# Editing a minibinder against a FabZ family protein

The target is a 3-hydroxyacyl-ACP dehydratase FabZ family protein from Burkholderiales.

Target sequence: MNFDAAHILHVMPQRYPMLLIDRFEALPDPERGLAFKNITLNEPCYQHVQGTPVADEMLAYPLALLLESFGQGVGLLLSQQGFLAQTQEQWAVVFGEFIGVEVKGGAYPGDRLRHEIKLDLVSATMAVASGETRVGERSIVSYRSVKVFRVPHATLVRELSDA

Starting binder sequence: MSKEDKLKVLAKTMEMYQLQNRINRLQARYDADPSDEIAAAIQAKKDRMNELIGEIDELQEQDLEENGEITPWAALGPVPDDEDDL

Predicted starting complex, target first:
């Protein structure tokens, strides 16, 4: 089952310029999913790239956004488990630990990120995922174990305020 | 990555999502009543977001160089909202 843009907007809280998934494809295995992000020259991260020649490294899609995009794909897959459902208490989803993240390459304008995601464990407040990001046939990032937590907003604010 | 660095990445990511919320509120105001002041405020928040991306990248690249793998960072869904638009 594929999610169109309207469905992604319905289930995901992120919006422009932090919505980094264009398409999601459910697989027969409900613990697996595919999420996609097209990288264009019109991305906000490229807004100040000027002049010619432009160095290749200036056009690399930022690792922070690539990893965030993978996390949003995990979030979409988790939405099918009810993990993102809000209650009367407001909460955030926090990626607490990434183990075995290996960066093998990068992505550039014209590329499509393909996040291949597997949920290894899902509980009421925590999930563990693994996966891989590909561009075409190239594996550019692999993720051995990604821990995801639901955290009340009050707890998150307190942790960031404590010194 | 140290606990302090993890908290920095979390805080910067939270600020990025707060900027998202501010941009969207300002865009709604602009759509209703366009002005150069609102357009400039939107652009300033986009500029700050790009700055935060670079700061997070730097922390993650340092961790990769020191540890050979990227250690944990925080990526967030809905965050506590900040009511300040400008």
């Amino acid at each position: 089952m594929n999610f169109d843009a309207a469905h992604i907007l319905h289930v995901m809280p992120q919006r422009y310029p932090m919505l980094l998934i264009d398409r999601f494809e459910a697989l027969p295995d409900p613990e697996r999913g595919l999420a996609f992000k097209n990288i264009t020259l019109n991305e906000p991260c490229y807004q100040h790239v000027q002049g010619t020649p432009v160095a290749d490294e200036m056009l690399a899609y930022p690792l922070a956004l690539l990893l965030e995009s993978f996390g949003q794909g995990v979030g979409l897959l988790l939405s099918q488990q009810g993990f993102l459902a809000q209650t009367q208490e407001q909460w955030a989803v926090v990626f607490g630990e990434f183990i075995g993240v290996e960066v093998k390459g990068g992505a550039y304008p014209g590329d499509r990120l393909r996040h291949e995601i597997k949920l290894d464990l899902v509980s009421a407040t925590m999930a563990v995922a693994s996966g891989e990001t590909r561009v075409g046939e190239r594996s550019i990032v692999s993720y051995r174990s990604v821990k995801v937590f639901r955290v009340p907003h009050a707890t998150l604010v307190r942790e960031l305020s404590d010194a | 990555m140290s606990k302090e660095d993890k908290l920095k990445v979390l805080a910067k990511t939270m600020e990025m999502y707060q900027l998202q919320n501010r941009i969207n509120r300002l865009q709604a105001r602009y759509d209703a009543d366009p002005s150069d002041e609102i357009a400039a405020a939107i652009q300033a928040k986009k500029d700050r977001m790009n700055e935060l991306i670079g700061e997070i990248d730097e922390l993650q690249e340092q961790d990769l160089e020191e540890n050979g793998e990227i250690t944990p960072w925080a990526a967030l869904g809905p965050v506590p909202d900040d009511e300040d638009d400008l």

All structures and binding outcomes here are computed predictions, and none has been measured.

## Round 1: Ile56 to Leu, Val79 to Gly

True or false: these two binder edits strengthen binding to the target.

Prediction: False; binding gets much weaker, and the starting sequence remains the working design. The binder's helical Ile56 rests against target Ala64, while its loop residue Val79 only brushes target His153. The variant has no reliable pose, and these modest contacts do not explain why.

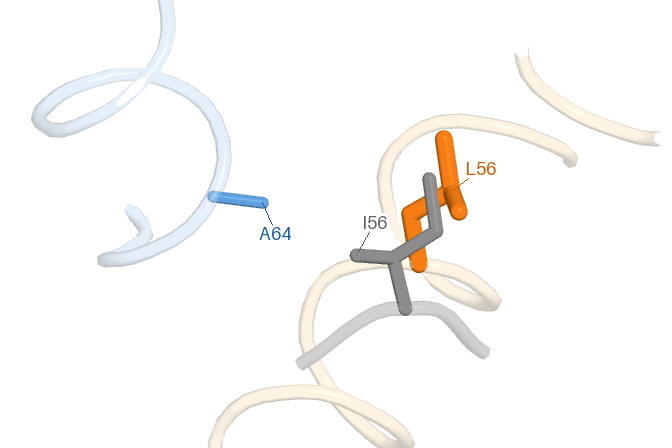
Binder Ile56 to Leu beside target Ala64, with the old side chain gray, the new one orange and target residues blue. Each close-up shows one of several predicted models, with close polar atoms joined by dashes; the text follows the consensus of the predictions, so the two can differ.

## Round 2: Trp73 to Asp, Ala75 to Pro

Which direction does binding move with these edits to the binder's strand?

Prediction: Sharply downward, with no dependable pose. Binder Trp73 grazes target Glu68, Phe95 and Gly96, and binder Ala75 grazes target Glu68, Val93 and Val94. Aspartate might be repelled by that glutamate, and proline constrains the backbone, but their effects cannot be separated here.

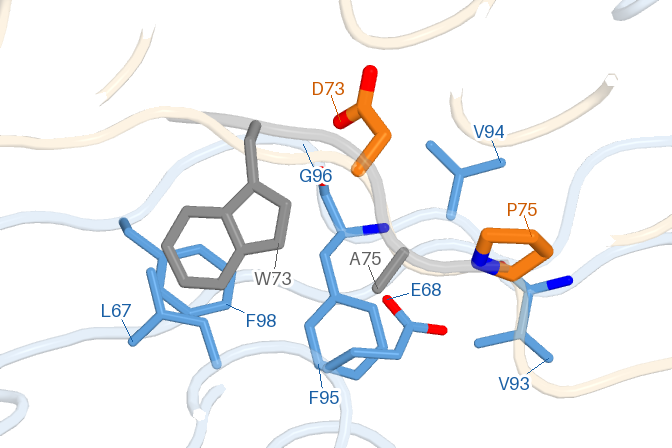
Binder Trp73 to Asp and Ala75 to Pro, overlaid on the earlier pose near target Glu68 and Val93 through Gly96.

## Round 3: Asn50 to Met, Asp57 to Val

Does this variant bind the target more tightly than the working design does?

Prediction: No, far less tightly. Binder Asn50 hydrogen-bonds to the backbone of target Pro44, and binder Asp57 to that of target Leu63 and Ala64. Methionine and valine offer only packing, against target Pro17 and Ala64 respectively. Binder Tyr17 also loses its hydrogen bond to target Gln72. Greasy contacts seem a poor exchange for these polar anchors.

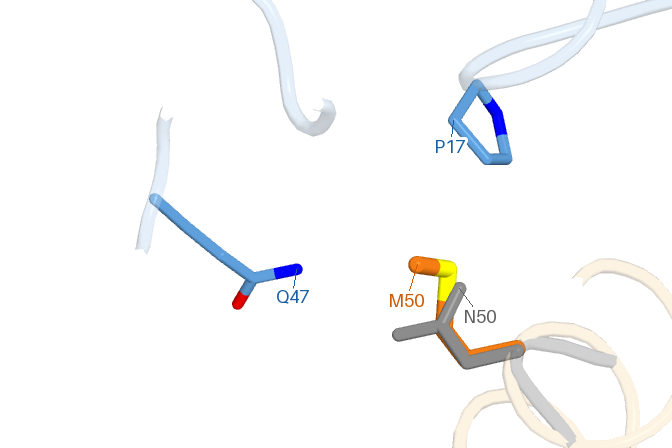
Binder Asn50 to Met near target Pro17 and Gln47, with the old binder overlaid on the new pose.

## Round 4: Asn50 to His, Pro78 to Lys

Do these edits undermine what the working design already does well?

Prediction: Yes, they weaken binding. Binder His50 lies against target His48 but gives up the bond to target Pro44. In the binder's tail, Pro78 packs against target Pro13 and makes a backbone hydrogen bond to target His153; lysine keeps neither interaction. Either loss could matter.

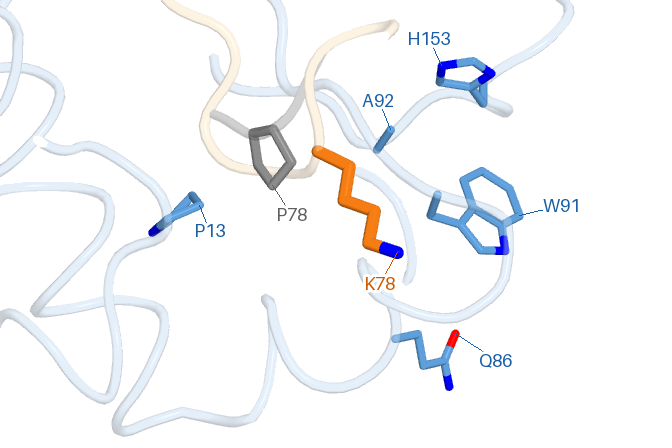
Binder Pro78 to Lys near target Pro13, Ala92 and His153.

## Round 5: Asn50 to Ala, Glu69 to Thr

Pick the right word for this variant's binding: stronger or weaker?

Prediction: Weaker. Binder Ala50 has no side-chain group to bond with target Pro44. The binder's loop residue Glu69 hydrogen-bonds to the backbone of target Gly100, whereas the shorter threonine merely skims target Phe98 and Ile99. New contacts nearby, including a backbone bond from binder Ile70 to target Phe98, apparently fail to compensate.

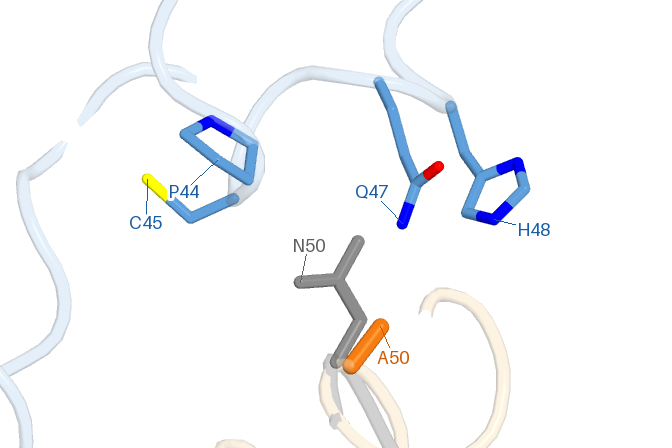
Binder Asn50 to Ala beside target Pro44, Cys45, Gln47 and His48.

## Round 6: Leu10 to Ala, Pro80 to Phe

Say we engineer these edits into the binder. Gain, loss, or no real change in binding?

Prediction: A large loss, leaving no credible pose. Binder Leu10, in the first helix, sits against target Leu156 and Leu160, and binder Pro80 against target His153 and Val157. Alanine removes hydrophobic surface and phenylalanine adds bulk, so either might spoil the fit.

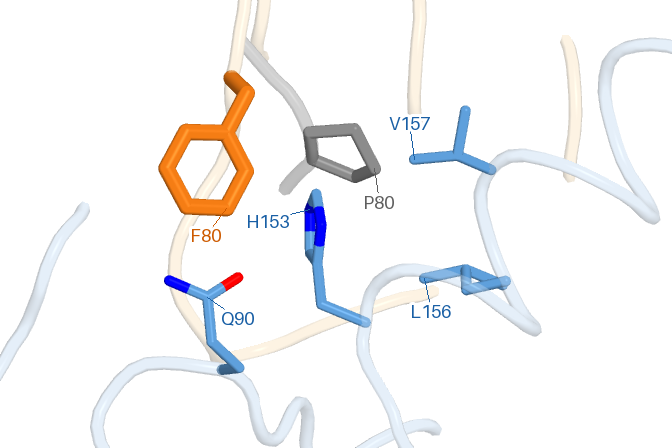
Binder Pro80 to Phe near target His153, Leu156 and Val157.

## Round 7: Asn24 to Asp, Ile53 to Gln

True or false: this pair of edits strengthens binding.

Prediction: False; binding gets much weaker, and the pose becomes uncertain. Binder Asn24 hydrogen-bonds to the backbone of target Tyr16, and aspartate lacks its amide donor. Binder Ile53 nestles against target Pro62 and Leu65, a nonpolar patch that probably suits glutamine poorly.

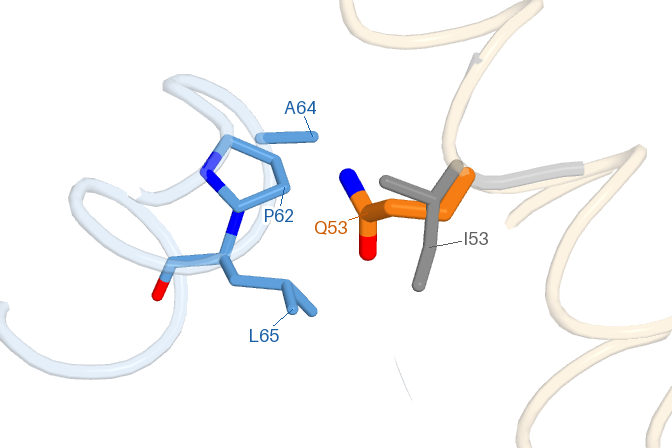
Binder Ile53 to Gln, overlaid on the earlier pose near target Pro62, Ala64 and Leu65.

## Round 8: Lys3 to Glu, Met49 to Trp

Which direction does binding move with these edits to the binder's helices?

Prediction: Upward, and both edits enter the working design. Binder position 3 has no lasting target contact with either side chain. Binder Met49 covers target Pro17 and Met18; tryptophan keeps these and reaches target Pro44, Cys45 and Leu65. Its broad ring plausibly fills this hydrophobic site better, though the edit is never tested alone.

Elsewhere, binder Asp47 gains a hydrogen bond to target Gln47, while binder Lys46 loses one to target Tyr16.

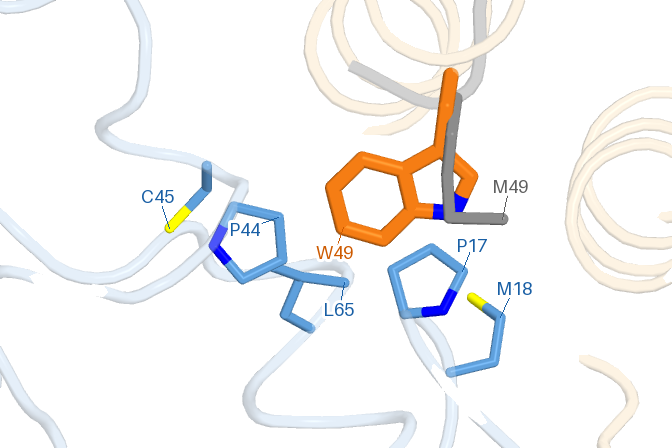
Binder Met49 to Trp among target Pro17, Met18, Pro44, Cys45 and Leu65.

## Round 9: Asp47 to Ser, Ile53 to Arg

Does this variant bind more tightly than the working design does?

Prediction: No, far less tightly, and no trustworthy pose emerges. Binder Asp47 hydrogen-bonds to target Gln47 and His48, which serine may be too short to reach. Arginine puts a charge where binder Ile53 meets target Pro62 and Leu65. As in round 7, a polar replacement there accompanies a large predicted loss, suggesting a need for hydrophobic packing.

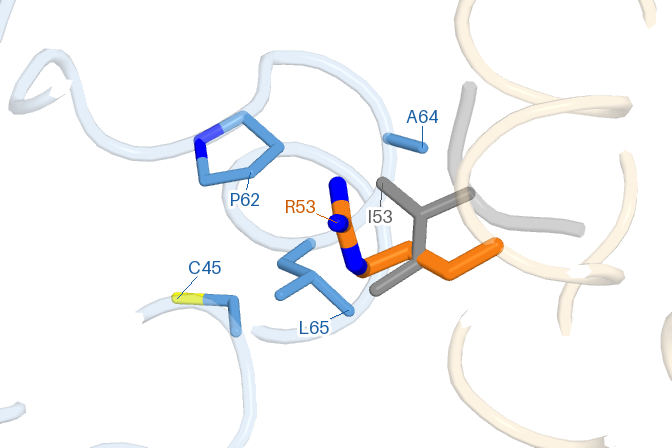
Binder Ile53 to Arg near target Pro62, Ala64 and Leu65.

## Round 10: Met14 to Glu, Pro72 to Tyr

Do these edits undermine the working design's hold on the target?

Prediction: No, they build on it, and both are carried forward. Binder Glu14 abandons methionine's contacts with target Leu156 and Leu160, so the strand edit is the likelier contributor. Binder Pro72 only skirts target Gly96 through Phe98. Tyrosine packs against target Leu67 and Phe98 and forms a backbone hydrogen bond with the latter. Unlike proline, it has a backbone NH available for strand pairing.

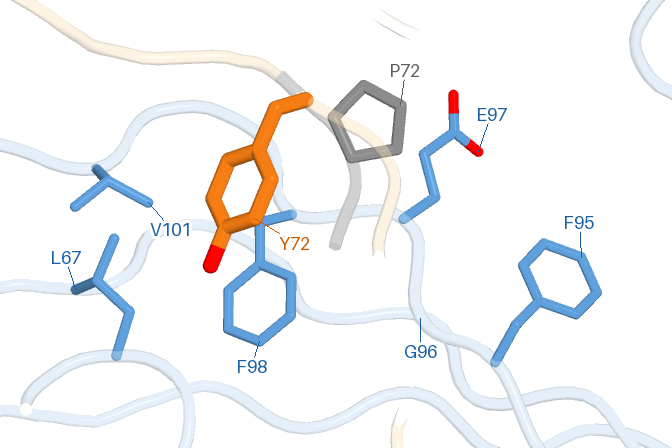
Binder Pro72 to Tyr beside target Leu67 and Phe98.

## Round 11: Glu14 to Lys, Glu69 to Lys

Pick the right word for binding after these charge reversals: stronger or weaker?

Prediction: Weaker. Binder Lys14 gains packing and a hydrogen bond with target Leu160. However, binder Glu69 forms a salt bridge with target Arg144 in the working design, and lysine breaks it, probably at greater cost. Binder Tyr72 also slips off target Leu67.

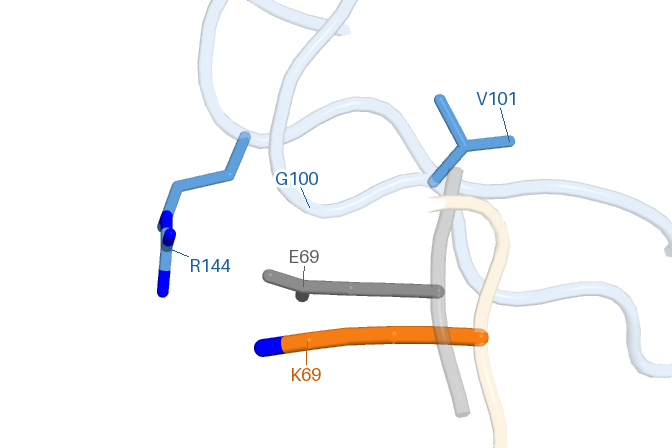
Binder Glu69 to Lys near target Gly100, Val101 and Arg144.

## Round 12: Gln60 to Ala, Trp73 to Tyr

Say we make these edits in the binder. Gain, loss, or no real change in binding?

Prediction: No real change, so neither is kept. Binder Gln60 lightly touches target Leu63, Ala64 and Leu67, leaving alanine little to lose. Binder Trp73 packs and hydrogen-bonds with target Glu97; tyrosine instead engages target Ala64, Leu67 and Phe98. Binder Tyr72 meanwhile loses its packing against target Phe98, suggesting that the neighboring rings trade roles.

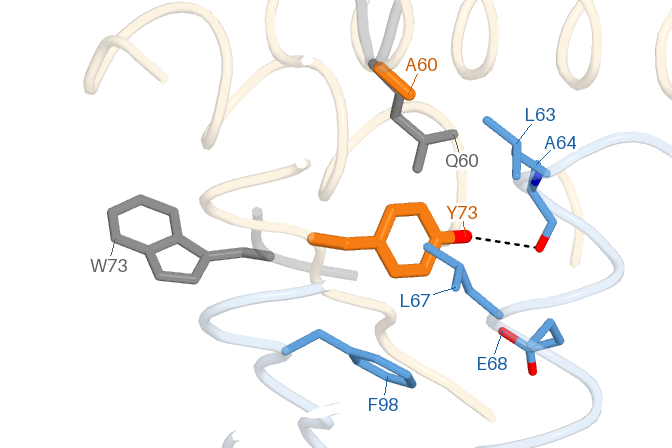
Binder Trp73 to Tyr and Gln60 to Ala near target Leu63, Ala64, Leu67 and Phe98, with the old binder overlaid on the new pose.

## Round 13: Gln20 to Met, Trp73 to Tyr

True or false: this combination strengthens binding.

Prediction: False; binding is essentially unchanged, and the working design stands. Binder Met20 preserves glutamine's packing against target Gln14, Arg15, Pro17 and Met18 but drops the hydrogen bond to that arginine's backbone. Shape may matter more than polarity here. Binder Tyr73 again takes over from Tyr72, packing against target Leu67 and Phe98.

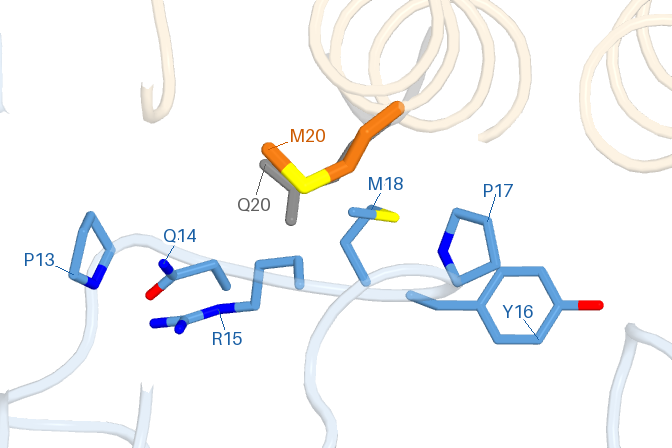
Binder Gln20 to Met along target Pro13 through Met18.

## Round 14: Asn50 to Lys, Thr71 to Arg

Which direction does binding move with these two added positive charges?

Prediction: Downward. Binder Lys50 bonds to the backbone of target Cys45 and Gln47 instead of Pro44, a contact that every replacement of Asn50 forfeits. Binder Thr71 packs against target Ile99 and hydrogen-bonds to the backbone of target Gly100; arginine does neither. Binder Tyr72 also loses its packing, hinting at a disturbed strand.

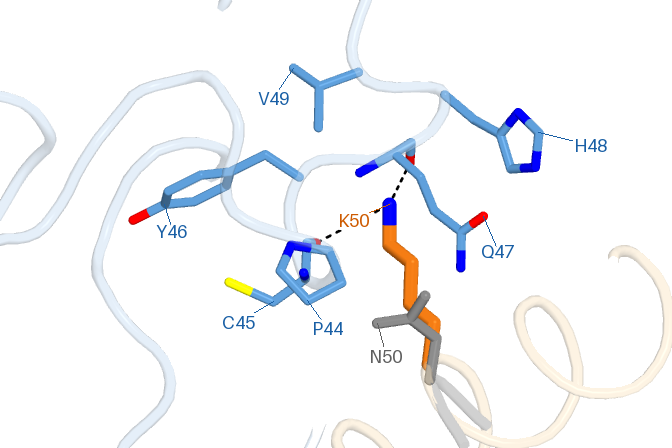
Binder Asn50 to Lys beside target Pro44 through Val49.

## Round 15: Glu69 to Leu, Thr71 to Phe

Does this more hydrophobic variant bind more tightly than the working design does?

Prediction: No, less tightly. The binder loses Glu69's salt bridge to target Arg144 and Thr71's hydrogen bond to target Gly100. The pose shifts, and the new side chains make only glancing contact along target Gly96 through Ile99. This stretch appears to favor well-placed polar groups.

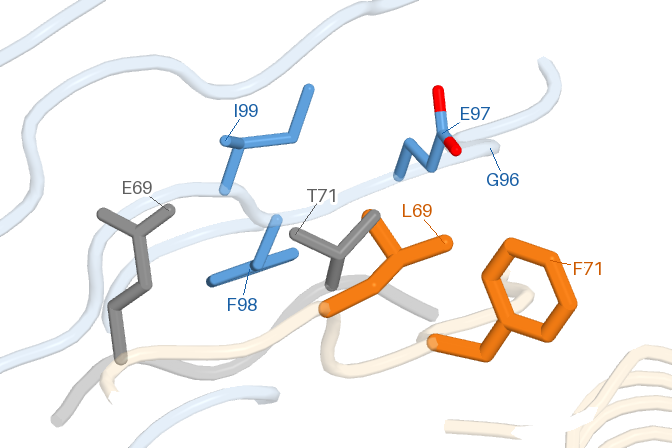
Binder Glu69 to Leu and Thr71 to Phe along target Gly96 through Ile99, with the old binder overlaid on the new pose.

## Round 16: Leu64 to Gln, Ala74 to Arg

Do these edits undermine what the working design does well?

Prediction: No, the variant keeps pace, but it is not adopted. Binder Gln64 gives up leucine's packing against target Val103. Binder Arg74 retains alanine's backbone bond with target Gly96, adding a salt bridge to target Glu68 and packing against target Phe98. The changes may offset each other.

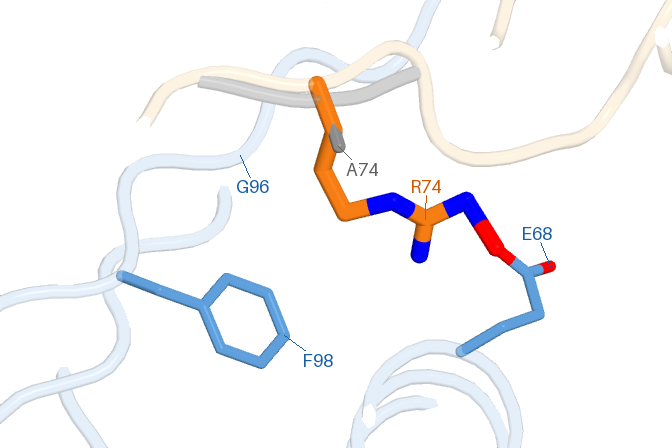
Binder Ala74 to Arg near target Glu68, Gly96 and Phe98.

## Round 17: Gln60 to Phe, Ala75 to Pro

Pick the right word for this variant's binding: stronger or weaker?

Prediction: Stronger, and both edits are kept. Binder Phe60 turns glutamine's faint contacts into packing against target Leu63, Ala64 and Leu67, a nonpolar surface suited to its ring and the likely source of the gain. Binder Pro75, like alanine, only brushes the target. Its tolerance here points toward Asp73 as the problem in round 2, although the surrounding design has since changed.

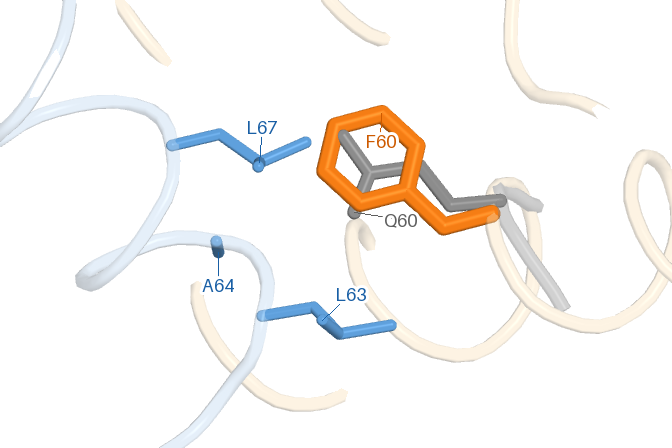
Binder Gln60 to Phe against target Leu63, Ala64 and Leu67.

## The resulting design

The best design overall carries Lys3 to Glu, Met14 to Glu, Met49 to Trp, Gln60 to Phe, Pro72 to Tyr and Ala75 to Pro. It is predicted to bind far better than the start, with a confidently modelled interface.

Final binder sequence: MSEEDKLKVLAKTEEMYQLQNRINRLQARYDADPSDEIAAAIQAKKDRWNELIGEIDELFEQDLEENGEITYWAPLGPVPDDEDDL

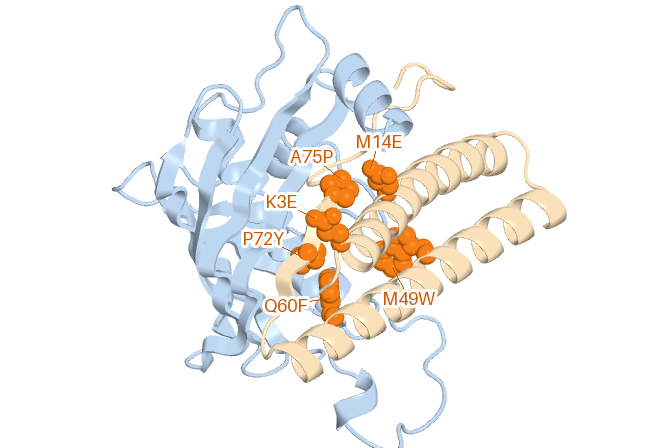
The final complex, with the target pale blue, the binder pale orange and side chains that differ from the start as orange spheres.

## What this target wants from a binder

The predictions favor aromatic rings at binder positions 49, 60 and 72, covering the target's nonpolar surfaces around Pro17 and Met18, Leu63 and Leu67, and Phe98. They also favor keeping binder Ile53 against target Pro62 and Leu65. Because edits come in pairs, these individual preferences are inferences.

The favored polar anchors are binder Asp47 at target Gln47 and His48, binder Asn50 and Asp57 at the target backbone, binder Thr71 at target Gly100, and binder Glu69 opposite target Arg144.

In the final model, the binder's strand from Ile70 to Leu76 pairs with the target backbone between Val94 and Val101, with binder Leu76 packing extensively there. Binder Tyr17 and Gln20 hold the region around target Gln14 and Met18, although methionine appears acceptable at binder position 20, as does tyrosine at 73.

The predictions argue against polar side chains at binder position 53, a positive charge at 69, returning proline to 72, and trading the polar anchors for hydrophobic bulk.